Interviewer: The target is a DUF2384 domain-containing protein from Bacillota: MNNEELKHKIHSMASSTLTEEIYISPVGLLMKIGVLSAKDYEDWRCGRVPYLEKVCKANLRKLSFIMKELRAYALENQLKPSWTAYNRWGVKGKKIPLRFSKSGDALIEKAYATHYVANTANNVR

The starting nanobody, numbered sequentially, is: EVQLVESGGGVVQPGRSLRLSCAASGFTLSYYFMHWVRQAPGKGLEWIGNIKSGSNIDYNPSLKSLVTISRDDSTNTLYLQMNSLRAEDTAIYYCARNRRPIFGDSPDPPAYWGKGTLVTVSS

In silico complex, binder last:
């Protein structure tokens, strides 16, 4: 899939998500476009893999492109960024934050954890 | 629109088993935290458990030996298996969905509820 086809798919899936939900999550988008399987998401949420990008079916350059295009979509559609925690499932007591990226870079980590919220459920587009 | 429809309730003898179903429509079941909750006559709500994924299911510790939660993603249906039923298990049983999907940890009480299905364990 070339970048133009991928861009179209990202925008289509983002628009479709907002018909059902009030926000778009980068992780949820990765699942909807086929880059992340439900099994691998579960493995990551349960702490069975060290970082999310390790189980994504795309190289880091393509993941960066997807994240950039989602951010562009969010701006075009006046969605508000909202940070959300992602902690390990199945752990009692102390919260254990999960890692998204290979590098652990704070900006990349924040980008993956940023949801894009519609100002109203009916005002997307 | 989000809809949850429980079924499988009825009158059952003590010691028997019963499986309840929750048919979901208007959303993809596997993208949300789903719960089973019950309310015995004259009592408050008692949480039974939730399912985040096929391998990540949490139970009320007092009920864990009696119940099993599962789901079938192909039919968008949630299940509650109850075993060794006793009179104290007589209740209206509800399935419920959080407002937000499983992407992120935002605290979120159940926001969408089914109408419930009555289970009566007689004697």
């Amino acid at each position: 899939m070339n970048n133009e086809e991928l861009k179209h798919k990202i925008h289509s899936m983002a628009s479709s998500t907002l018909t059902e939900e009030i926000y778009i999550s980068p992780v949820g988008l990765l699942m909807k476009i086929g880059v992340l399987s439900a099994k691998d998401y579960e493995d990551w949420r349960c702490g069975r893999v060290p970082y999310l990008e390790k189980v994504c079916k795309a190289n880091l350059r393509k993941l960066s492109f997807i994240m950039k295009e989602l951010r562009a979509y969010a701006l075009e559609n006046q969605l508000k960024p909202s940070w959300t925690a992602y902690n390990r499932w199945g752990v009692k007591g102390k919260k254990i934050p999960l890692r998204f990226s290979k590098s652990g870079d704070a900006l990349i980590e924040k980008a993956y954890a940023t949801h894009y919220v519609a100002n109203t459920a009916n005002n997307v587009r | 629109e989000v809809q949850l429809v429980e079924s499988g309730g009825g009158v059952v003898q003590p010691g028997r088993s019963l499986r309840l179903s929750c048919a979901a429509s208007g959303f993809t079941l596997s993208y949300y935290f789903m719960h089973w909750v019950r309310q015995a006559p004259g009592k408050g709500l008692e949480w039974i458990g939730n399912i985040k994924s096929g391998s990540n299911i949490d139970y009320n510790p007092s009920l864990k030996s009696l119940v099993t939660i599962s789901r079938d993603d192909s039919t968008n249906t949630l299940y509650l298996q109850m075993n060794s039923l006793r009179a104290e298990d007589t209740a209206i049983y509800y399935c419920a969905r959080n407002r937000r999907p499983i992407f992120g940890d935002s605290p979120d009480p159940p926001a969408y509820w089914g109408k419930g299905t009555l289970v009566t364990v007689s004697s």

All structures and binding effects here are computed predictions, not measurements.

The first step changes binder Ser55 to Arg in CDR2, where serine hydrogen-bonds to target Glu42 and Arg48. Is it worth keeping?

Designer: Not especially; predicted binding barely changes, so Ser55 stays. Arginine keeps the backbone bond to Glu42, loses the other hydrogen bonds and brings a like charge near Arg48. The contacts don't explain why this costs so little.

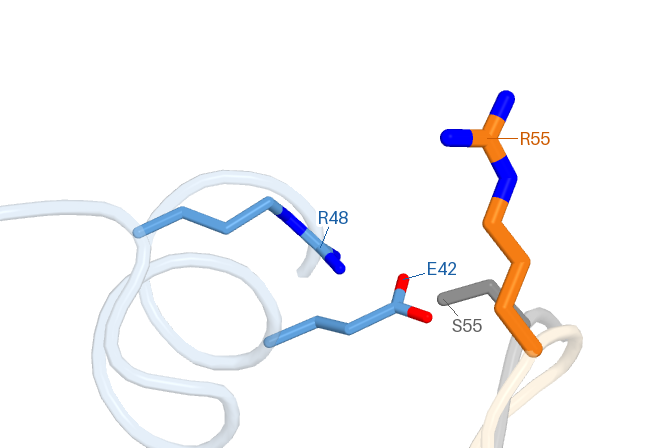
Binder Ser55 to Arg, with the old side chain gray, the new one orange, and target Glu42 and Arg48 blue. Dashes in these pictures mark polar contacts in a single prediction; some don't hold up in repeat predictions, and the text doesn't count them.

Interviewer: In CDR1, Tyr31 grazes target Met31 and Lys32. Does Tyr31 to Ala help or hurt?

Designer: It hurts predicted binding badly, leaving no reliable pose. The ring may matter more than its light contacts suggest, perhaps by shaping the loop.

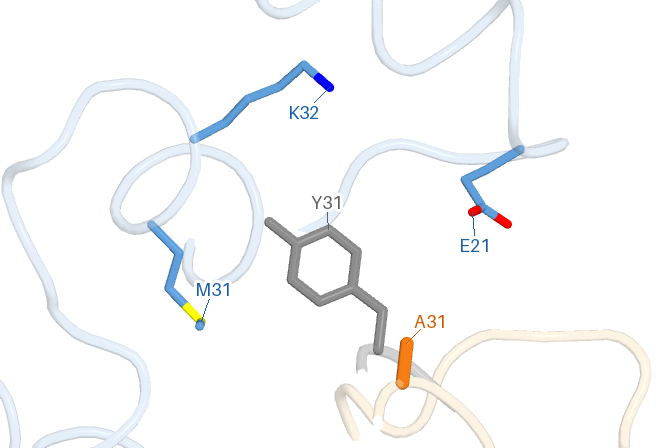
Binder Tyr31 to Ala, with target Glu21, Met31 and Lys32.

Interviewer: In CDR3, Asp105 forms a salt bridge with target Arg45, hydrogen-bonds to Ala85 and Asn87, and rests against Tyr86. Does Asp105 to Val strengthen or weaken the complex?

Designer: It greatly weakens the modelled complex, and the binder's placement becomes uncertain. Valine offers neither charge nor side-chain hydrogen bonds, which this polar patch probably needs.

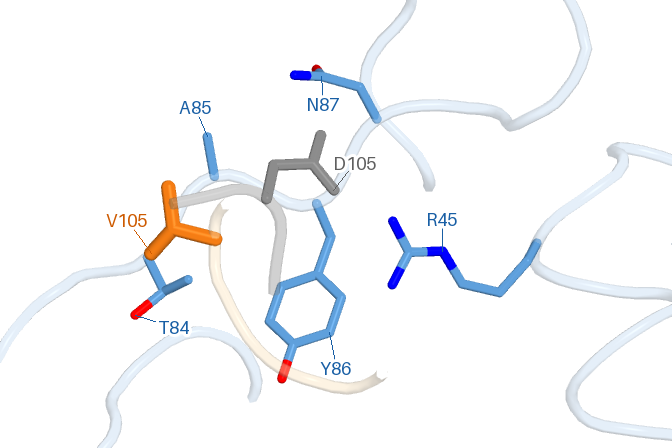
Binder Asp105 to Val, with target Arg45, Ala85, Tyr86 and Asn87.

Interviewer: CDR3's Phe103 lies against target Gly28, Met31 and Tyr41, its backbone bonded to His115. Would you expect Phe103 to Leu to destabilise the complex?

Designer: Yes, severe destabilisation is predicted, with no trustworthy pose. Leucine is hydrophobic too, but presumably cannot cover this helical surface as a broad, flat ring does.

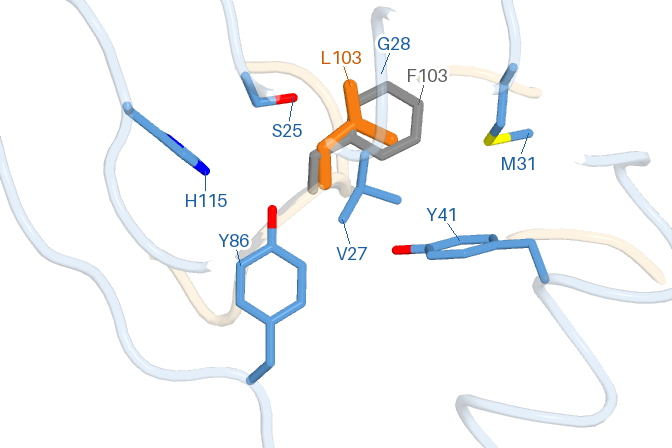
Binder Phe103 to Leu, with target Gly28, Met31, Tyr41 and His115.

Interviewer: CDR1's Phe33 just brushes target Trp89. Would Phe33 to Met be worth keeping?

Designer: Yes, predicted binding improves, and it enters the working design. Methionine makes no lasting target contact, but binder Gly54 gains a backbone hydrogen bond to target Glu42. The flexible side chain may let CDR2 settle differently.

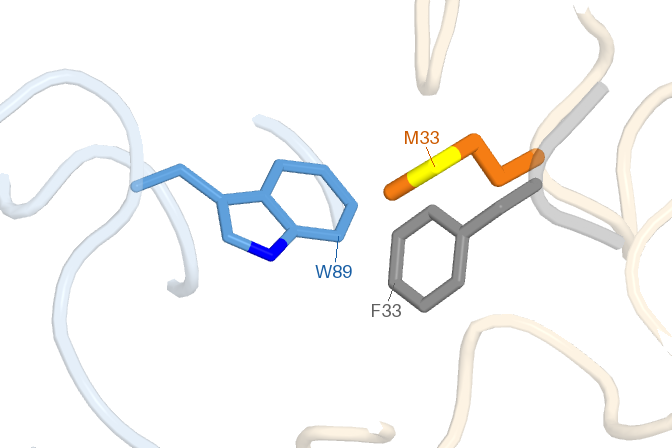
Binder Phe33 to Met, with target Trp89.

Interviewer: Does binder Phe103 to Glu, replacing the ring against target Gly28, Met31 and Tyr41, help or hurt?

Designer: It hurts greatly in the prediction, and no clear binding mode emerges. Burying a charge against that largely nonpolar patch is probably costly.

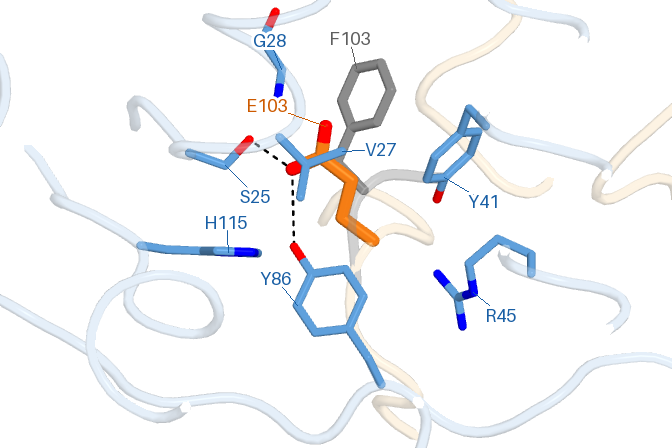
Binder Phe103 to Glu, with target Gly28, Tyr41 and Arg45.

Interviewer: Binder Asp105 to Leu replaces the partner of target Arg45 and Asn87. Is the complex stronger or weaker?

Designer: Much weaker, as modelled, with no dependable pose. Leucine roughly matches aspartate's branched shape, suggesting that shape cannot replace the carboxylate's chemistry.

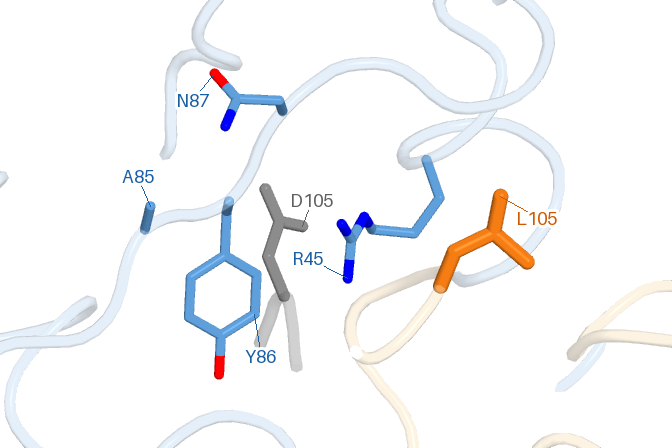
Binder Asp105 to Leu, laid onto the earlier design's pose, with target Arg45, Ala85, Tyr86 and Asn87.

Interviewer: CDR3's Gly104 makes a backbone hydrogen bond to target Tyr86. Would Gly104 to Ile destabilise the complex?

Designer: Yes, the expected loss is large, and the binder cannot be placed reliably. A bulky, branched residue may crowd the interface or prevent a backbone turn that glycine allows.

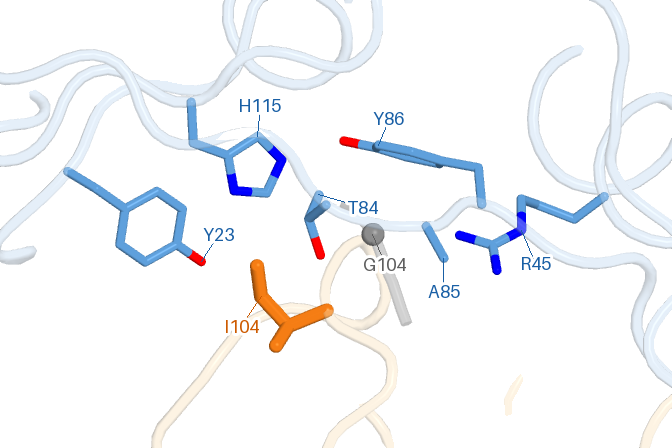
Binder Gly104 to Ile, with target Tyr23, Tyr86 and His115.

Interviewer: CDR2's Ser53 touches and hydrogen-bonds to target Glu42. Is Ser53 to Asn worth adopting?

Designer: No, predicted binding declines sharply. Asparagine contacts target Glu42 and Trp89, but the hydrogen bond disappears, as does the one from binder Gly54. The larger side chain probably pushes the loop out of alignment.

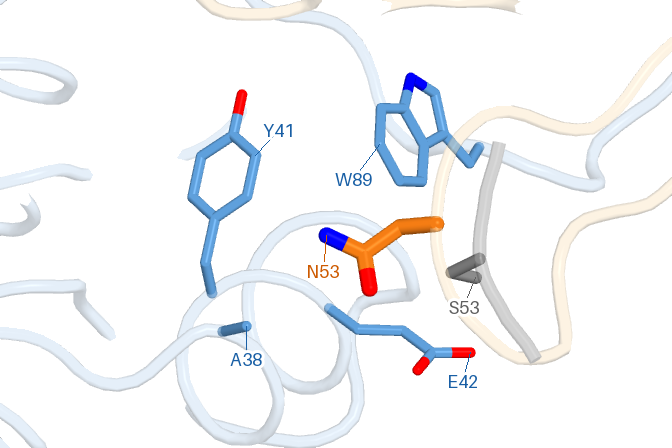
Binder Ser53 to Asn, with target Glu42 and Trp89.

Interviewer: CDR1's Tyr32 hydrogen-bonds to target Glu21. Does Tyr32 to Leu help or hurt?

Designer: It hurts computed binding severely, leaving the pose unresolved. Leucine is shorter and has no hydroxyl, so it likely forfeits an anchor to that carboxylate.

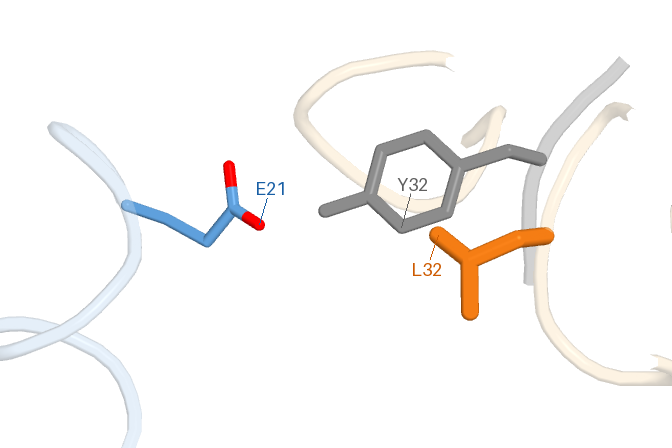
Binder Tyr32 to Leu, with target Glu21.

Interviewer: CDR2's Asn56 leans on target Trp89. Does Asn56 to Tyr strengthen or weaken the complex?

Designer: Neither, by prediction, so Asn56 stays. Tyrosine keeps that contact, reaches target Cys46 and Gly90, and hydrogen-bonds to the Gly90 backbone. Extra contacts need not bring a net gain.

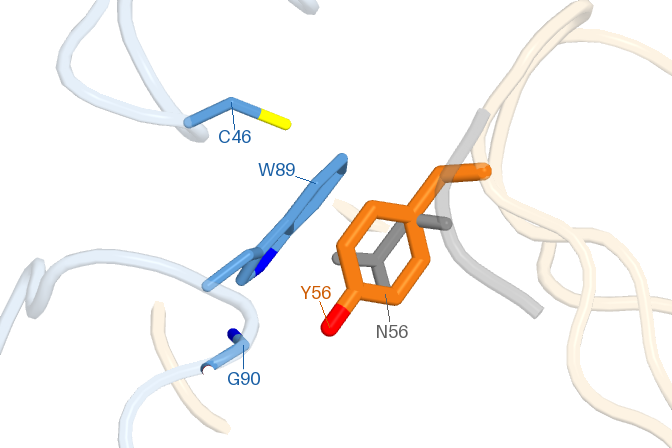
Binder Asn56 to Tyr, with target Cys46, Trp89 and Gly90.

Interviewer: CDR3's Ser106 has no persistent target contact. Would you expect Ser106 to Tyr to destabilise the complex?

Designer: No, it is predicted to stabilise it, and joins Met33 in the working design. Tyrosine nestles against target Tyr23, Thr84 and His115, hydrogen-bonding to the latter two. Filling this unused site apparently outweighs losing binder Phe103's backbone bond to His115.

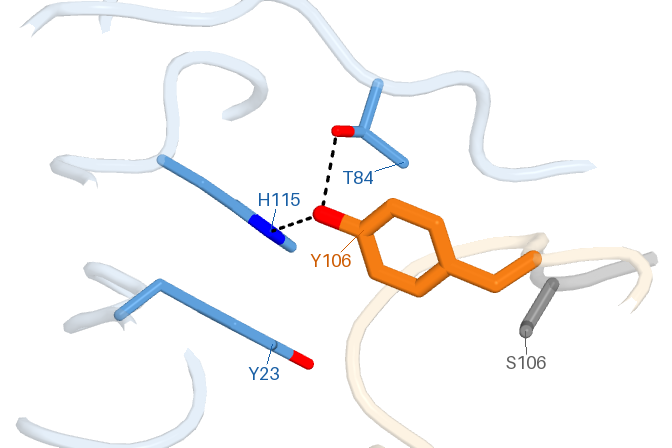
Binder Ser106 to Tyr, with target Tyr23, Thr84 and His115.

Interviewer: Binder Phe103 now bonds through its backbone to target Tyr23, while still covering Gly28, Met31 and Tyr41. Is Phe103 to Val worth keeping?

Designer: No, predicted binding falls steeply, with no convincing pose. Together with leucine and glutamate, valine suggests that this patch needs a large aromatic side chain.

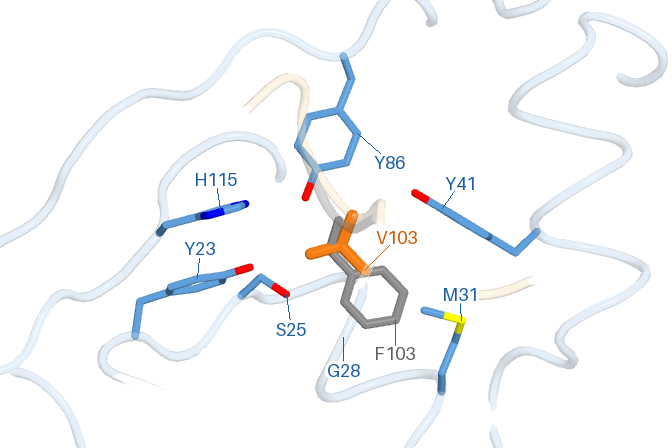
Binder Phe103 to Val, with target Tyr23, Gly28, Met31 and Tyr41.

Interviewer: Binder Asp105 still engages target Arg45 and the loop from Ala85 to Asn87. Does Asp105 to Trp help or hurt?

Designer: It hurts heavily in the model, and the arrangement becomes uncertain. Bulk may contribute, but the missing carboxylate is the likely cause shared with valine and leucine.

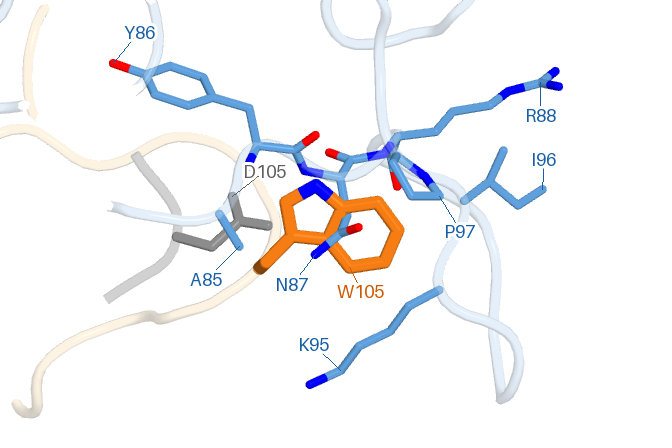
Binder Asp105 to Trp, laid onto the earlier design's pose, with target Ala85, Tyr86, Asn87 and Arg88.

Interviewer: This step combines binder Tyr31 to Phe, Ser53 to Gly and Asn56 to Thr. Beforehand, Tyr31 rests on target Met31 and Lys32, Ser53 hydrogen-bonds to target Glu42, and Asn56 meets target Trp89. Do these substitutions strengthen or weaken the complex?

Designer: They strengthen the predicted complex, and all are kept. Phe31 preserves the ring's packing, while Gly53 only skims Glu42. Thr56 retains Trp89 and adds packing plus backbone and side-chain hydrogen bonds to Glu42. Glycine may give the loop room for this, but no substitution can be credited alone.

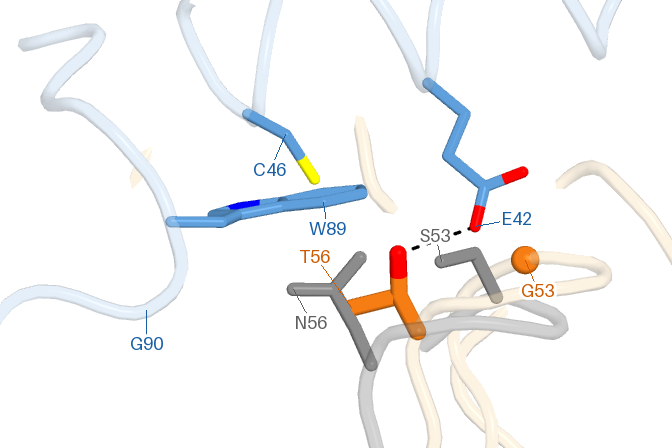
Binder Asn56 to Thr and Ser53 to Gly, with target Glu42, Cys46, Trp89 and Gly90.

Interviewer: Which design is best overall?

Designer: The one carrying Phe31, Met33, Gly53, Thr56 and Tyr106, with a confidently modelled interface and far better predicted binding than the start: EVQLVESGGGVVQPGRSLRLSCAASGFTLSFYMMHWVRQAPGKGLEWIGNIKGGSTIDYNPSLKSLVTISRDDSTNTLYLQMNSLRAEDTAIYYCARNRRPIFGDYPDPPAYWGKGTLVTVSS

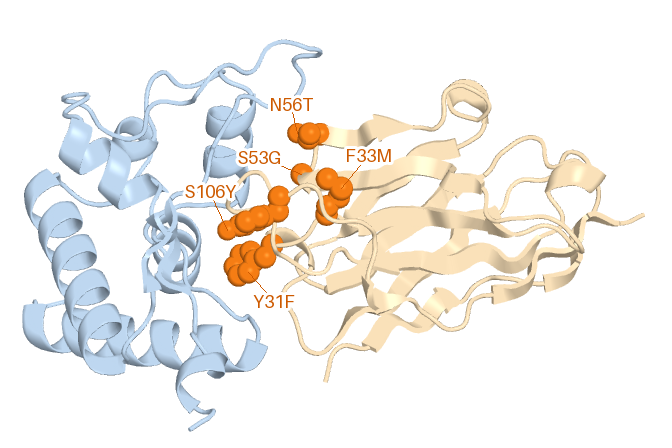
The final complex, with the target pale blue, the binder pale orange and side chains that differ from the start as orange spheres.

Interviewer: What does this target want from a binder?

Designer: In CDR3, the predictions favor aromatic Phe103 against target Gly28, Met31 and Tyr41, tiny Gly104, acidic Asp105 facing target Arg45 and Asn87, and Tyr106 reaching target Thr84 and His115. In CDR1, they favor a ring at 31, Tyr32 for target Glu21, and methionine over phenylalanine at 33. In CDR2, they favor small residues from 53 to 56, with backbone and hydroxyl groups around target Glu42.

They disfavor nonaromatic replacements at binder positions 31, 32 and 103, added bulk at 53 or 104, and hydrophobic residues at 105.